Engineer: How does a nanobody grip a patch of strands and loops where greasy side chains lie among histidines and an aspartate? The target is an AA1-like domain-containing protein from Hyphomicrobiales.

Target sequence: MKLIASLLASTPLAAMPSLSVHAECRFSPFSFFPDRNDSVRVEVATDTNSFCDNSFREGPGYKFTKISVVSAPPHGIIATLGPMHYAYHALPNFKGTDQYTLKACAVVQGRHGCSTLTYVVTVQ

Starting nanobody: QVQLVESGGGLVQAGGSLRLSCVVSGSISGISVTGWYRQAPGKQRELVAAISSLGGTTYVDSVKGRFTISKDNAKKTVYLQMNSLKPEDTADYFCNLIILGSYVQDVWGQGTQVTVSS

The predicted pose of the binder on its target:
Amino acid sequence: MKLIASLLASTPLAAMPSLSVHAECRFSPFSFFPDRNDSVRVEVATDTNSFCDNSFREGPGYKFTKISVVSAPPHGIIATLGPMHYAYHALPNFKGTDQYTLKACAVVQGRHGCSTLTYVVTVQ
Amino acid sequence: QVQLVESGGGLVQAGGSLRLSCVVSGSISGISVTGWYRQAPGKQRELVAAISSLGGTTYVDSVKGRFTISKDNAKKTVYLQMNSLKPEDTADYFCNLIILGSYVQDVWGQGTQVTVSS
């Protein structure tokens, strides 16, 4: 149990998101590994009035190069605001479930790869 | 054809304030996001703040509480109010417009220099 917690706290190769900066916008904890070309699912809660944004963390030998929109949300907008920052906003008066998919590419210890991140959004 | 023109950069002492303007010319069809980005010499361009046409705003942690992004729809202008400026805020500041229509349009301005002296 202690060893697992230590690995999570000091694992430089896993990409980890910054904590949400908005009280009304929350992301489930998640990790992804661009150099393994993995796919992950992320749960998001937001309200209809928030620009629900997030950014990835970089580190030594770990640089994000690009975010692409693979699938746009049918009930909102998704903007890529650089290689590691993005923001979702629900369309006016929408409440319910939405979804978008991003591809996040990085160079990790000299190896290039991209993860696919599917965001399932609950808008209240 | 959409174009962006930035203004308001200059030299300012630490603790001072500047207001950057980004004037949008042309027609915008659809939902849009306007962002301010900055690039210091030898560094990658980074987000500072963004505002959507739906009214939501976001800021990077290093500027929260000091910078405010806002818009004036009548003047087709997006502002970045920069207060409590620090030497590390020194950079070229660029306006970006993303239009989310039938296809995504991505438009950049030419930039305006901000220099904060200690």

Analyst: All structures and outcomes here are computed rather than measured, so they may be mistaken. With residues numbered sequentially along each chain, the binder's CDR loops cover target F51, I77 and A79, while its framework meets target L81 and H85. Each trial is compared with the reference, the best design so far.

Engineer: What does I31S do in CDR1?

Analyst: It is predicted to diminish binding sharply. Binder I31 rests against target I77, and the serine variant has no reliable pose. A small polar side chain probably leaves that isoleucine poorly covered.

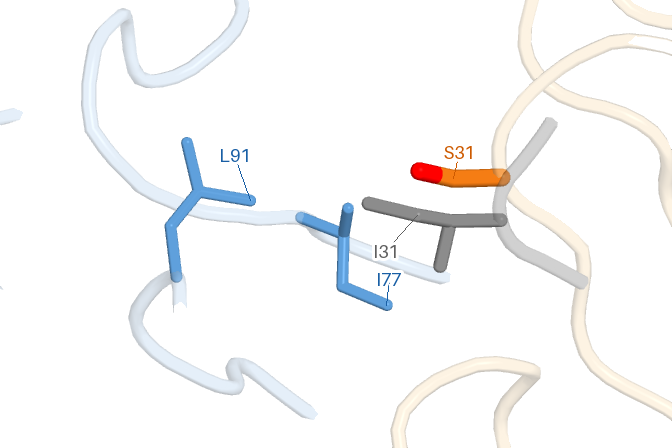
Binder swap I31S, with the old side chain gray, the new one orange, and target I77 and L91 blue. Each close-up shows one of several predicted models, with close polar atoms joined by dashes; the text goes by what most predictions agree on, which may be fewer bonds.

Engineer: And G56L in CDR2 with L100V in CDR3?

Analyst: Predicted binding is far weaker. Binder G56 grazes target F51 and H89, and binder L100 lies against target I77. The variant cannot be placed confidently, and either added bulk at 56 or shorter reach at 100 could be responsible.

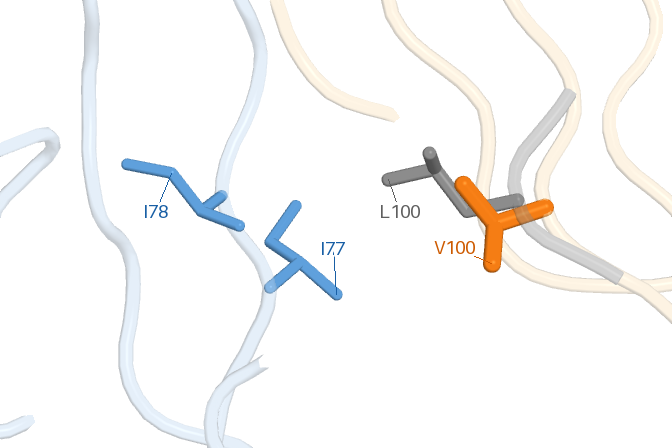
L100V overlaid on the reference pose, beside target I77 and I78.

Engineer: What about T57N in CDR2 with L100F?

Analyst: This pair is predicted to bind much more tightly and becomes the reference. Where leucine met only target I77, F100 spans I77, I78 and A79. Binder position 57 just brushes target F51 before and after, and binder Y37 loses its hydrogen bond to the backbone of target L81. A broad ring covering more of the strand is the likely benefit, though this trial does not separate the swaps.

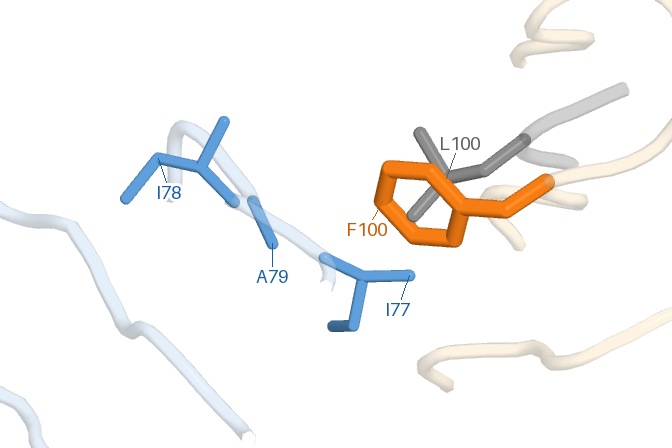
L100F with target I77, I78 and A79.

Engineer: From there, how does F100M fare?

Analyst: It is a far poorer predicted binder. Methionine keeps the contacts with target I77 and A79 but loses I78. A flexible hydrophobic chain seems a weak substitute for the flat ring.

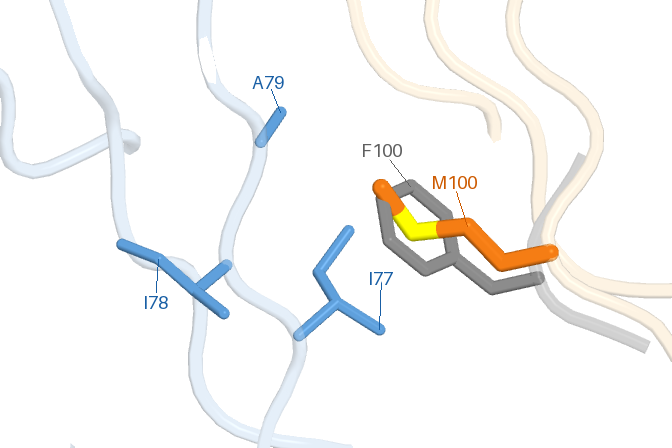
F100M beside target I77, I78 and A79.

Engineer: What happens with S52T in CDR2?

Analyst: The calculation strongly disfavors it. Binder S52 sits against target F51, and no dependable pose emerges with threonine. Since the hydroxyl is retained, the extra methyl group may be crowding a tight spot.

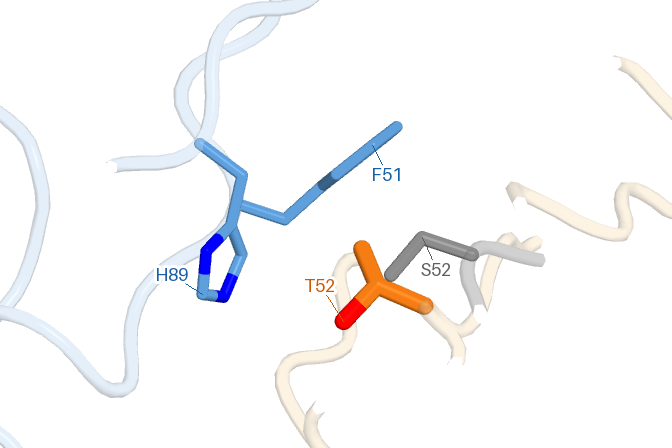
S52T near target F51 and H89.

Engineer: And G56I together with N57M?

Analyst: They are predicted to diminish binding greatly. Both original residues only skim target F51, and the variant's placement is uncertain, so contacts explain little. Glycine may permit a loop shape that isoleucine resists, but the methionine could also contribute.

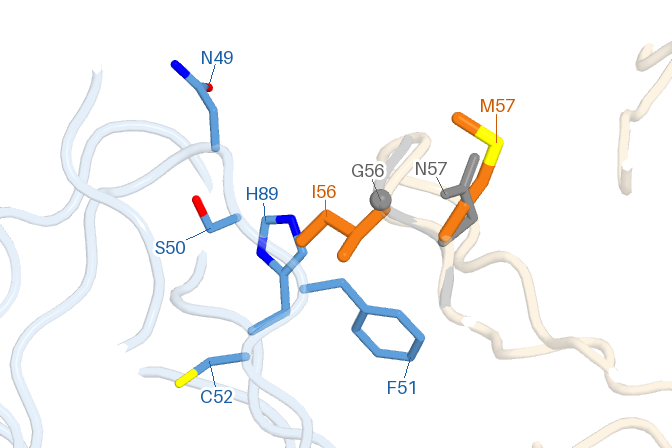
G56I and N57M overlaid on the reference pose, near target N49, S50, F51, C52 and H89.

Engineer: What does V33Y do in CDR1?

Analyst: That variant is predicted to bind far more weakly. Binder V33 nestles against target F51 and A79. Tyrosine yields no trustworthy pose, plausibly because its ring is too large for the space valine fills.

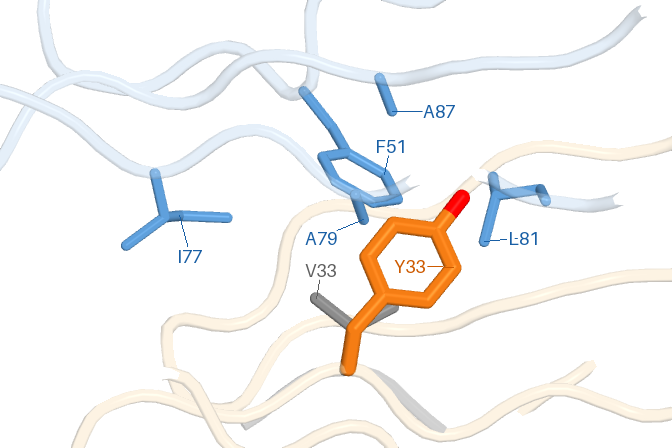
V33Y overlaid on the reference pose, among target F51, I77, A79, L81 and A87.

Engineer: How about L54F with T58N, both in CDR2?

Analyst: The pair is heavily disfavored by the calculation. In the reference, binder L54 touches target H89 and P92, while binder T58 contacts target F51 and D53 and hydrogen-bonds to the aspartate. The variant has no reliable pose. Asparagine may lose threonine's mix of packing and hydrogen bonding, or phenylalanine may fit badly.

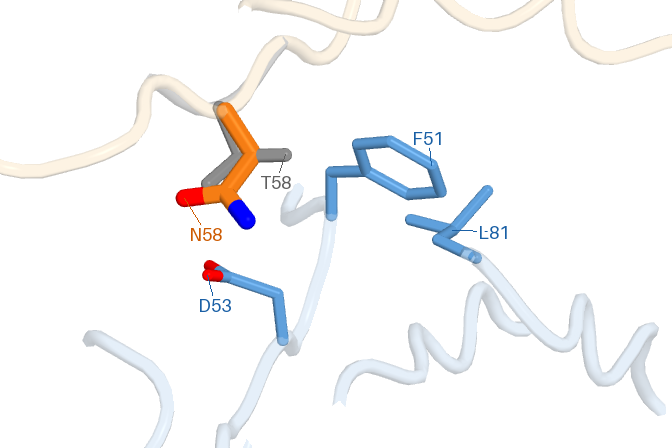
T58N overlaid on the reference pose, with target F51, D53 and L81.

Engineer: What does the trial of I31Y show?

Analyst: It is predicted to boost binding, and joins N57 and F100 in the reference. Tyrosine keeps isoleucine's contact with target I77 and also reaches L91 and P92 in a target loop. Binder L54 regains a contact with target I77 too. The longer aromatic side chain appears to bridge the nonpolar surfaces of strand and loop.

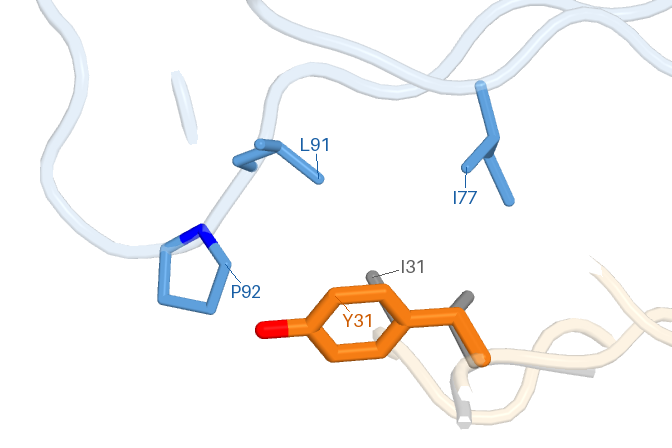
I31Y with target I77, L91 and P92.

Engineer: With that in place, what about V33T?

Analyst: Predicted binding is much weaker. Valine touches target F51 and A79, whereas the threonine variant cannot be placed with confidence. The two side chains are similar in shape, which suggests the cost is burying a hydroxyl against nonpolar neighbors.

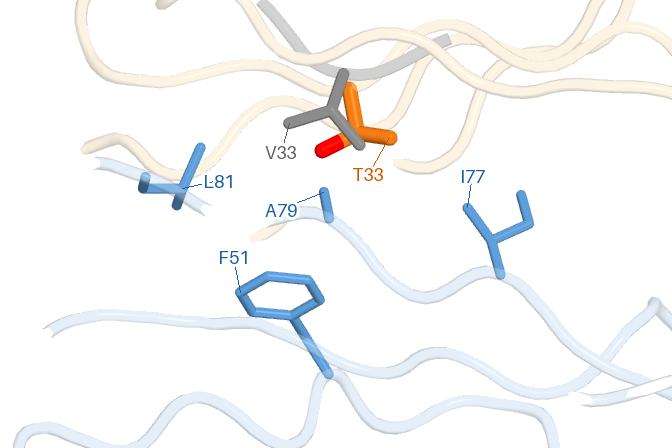
V33T among target F51, I77, A79 and L81.

Engineer: And V33Y, now alongside Y31?

Analyst: Again it makes a far poorer predicted binder. Valine's fit against target F51 and A79 gives way to an uncertain pose, so the swap at binder position 31 apparently opens no room for a ring here.

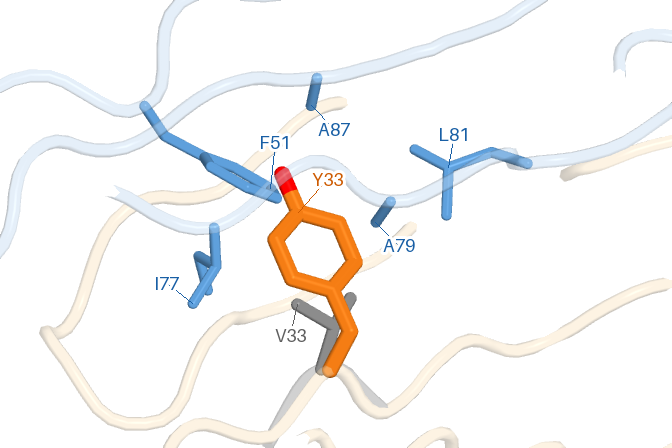
V33Y overlaid on the Y31 reference pose, among target F51, I77, A79, L81 and A87.

Engineer: What does F100L do?

Analyst: Restoring leucine is predicted to diminish binding steeply. The ring covers target I77, I78 and A79, and without it no convincing pose appears. Because binder N57 stays, this supports the idea that phenylalanine itself matters in the earlier pair.

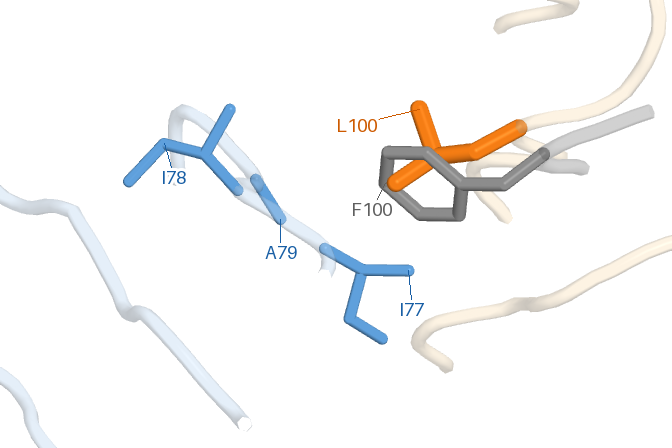
F100L beside target I77, I78 and A79.

Engineer: And F100A?

Analyst: It is predicted to bind much more weakly. Its pose is unresolved, but a lone methyl group can hardly cover target I77 through A79 as phenylalanine does. Together with methionine and leucine, it points to a need for a broad surface.

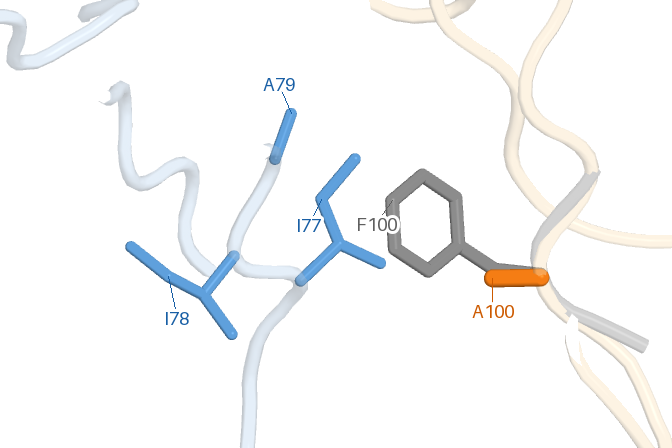
F100A overlaid on the reference pose, beside target I77, I78 and A79.

Engineer: How does L54H fare?

Analyst: The calculation disfavors it by a wide margin. Binder L54 now lies against target I77, H89 and P92, and its backbone hydrogen-bonds to H89. Histidine gives no dependable pose. A flat polar ring probably fits this niche less well than branched, nonpolar leucine.

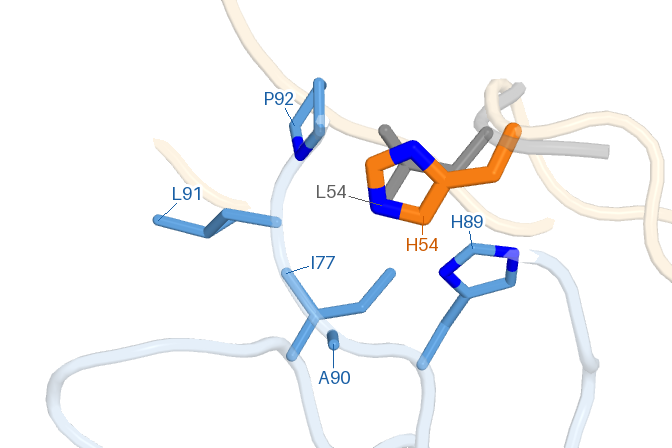
L54H overlaid on the reference pose, near target I77, H89, A90, L91 and P92.

Engineer: What about I98T in CDR3?

Analyst: Predicted binding is far weaker. Binder I98 covers target A79, and the variant's position is uncertain. Threonine keeps the branching but is shorter and more polar, likely a poor match for alanine's methyl group.

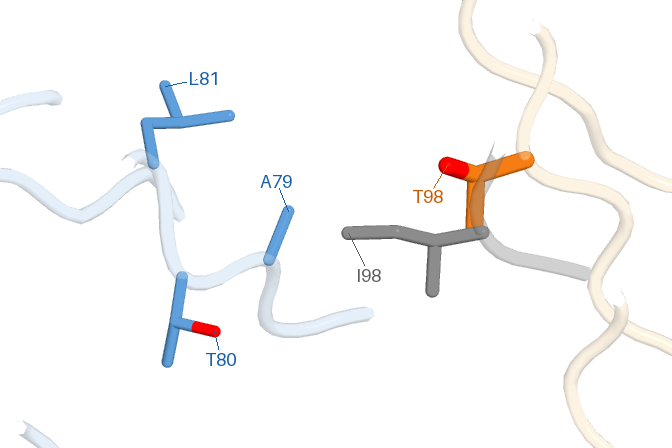
I98T near target A79, T80 and L81.

Engineer: And A50S in CDR2?

Analyst: The result is a much poorer predicted binder. Binder A50 meets target L81, while serine yields no reliable pose. Its hydroxyl may have to shed water beside the leucine without finding a hydrogen-bond partner.

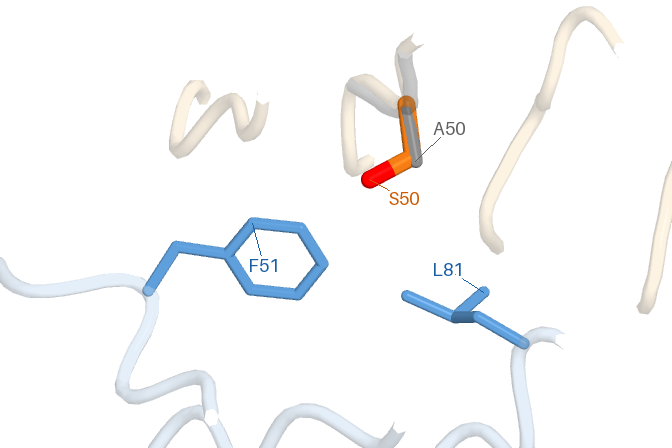
A50S overlaid on the reference pose, beside target F51 and L81.

Engineer: What does G56Y do?

Analyst: It is predicted to diminish binding severely. Glycine only grazes target F51, and the variant cannot be placed confidently, so contacts alone do not explain this. Leucine and isoleucine also appear here in disfavored pairs, consistent with a need for little bulk or for glycine's backbone freedom.

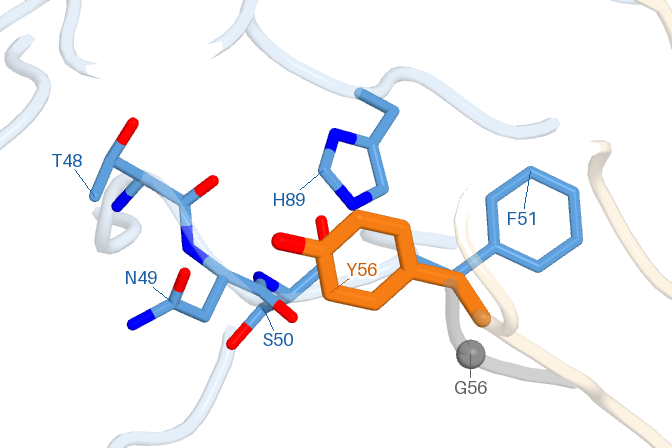
G56Y overlaid on the reference pose, near target T48, N49, S50, F51 and H89.

Engineer: Which design comes out best overall?

Analyst: The one carrying I31Y, T57N and L100F. It is predicted to bind far more tightly than the start, and its interface is modelled with confidence.

Final nanobody: QVQLVESGGGLVQAGGSLRLSCVVSGSISGYSVTGWYRQAPGKQRELVAAISSLGGNTYVDSVKGRFTISKDNAKKTVYLQMNSLKPEDTADYFCNLIIFGSYVQDVWGQGTQVTVSS

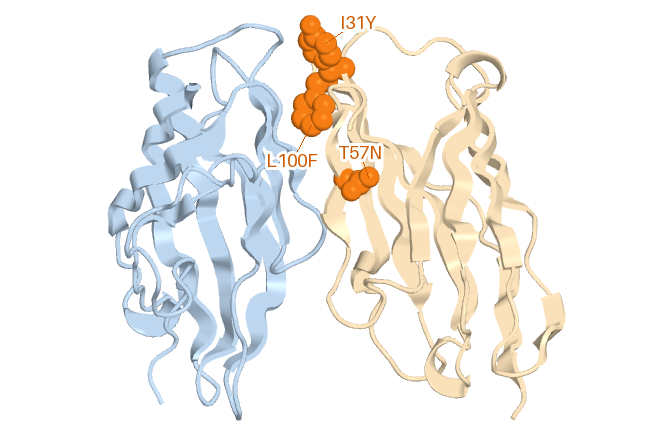
The whole final complex, with the target pale blue, the binder pale orange and side chains that differ from the start as orange spheres.

Engineer: So what does this target want from a binder?

Analyst: The predictions favor aromatic cover around target I77: binder F100 along the strand to A79, and binder Y31 reaching target L91 and P92. Elsewhere they favor fitted aliphatic side chains, with binder V33 on target F51 and A79, I98 on target A79, A50 on target L81, and L54 on target I77, H89 and P92.

The model also has framework Y37 and L47 against target L81, and hydrogen bonds from binder T58 to target D53 and from the backbone of binder L54 and G55 to target H89, though no trial isolates their value.

The predictions favor keeping binder S52 and G56 small. They argue against a large ring at 33, polar replacements at 33, 50, 54 or 98, serine at 31, and giving up the ring at 100.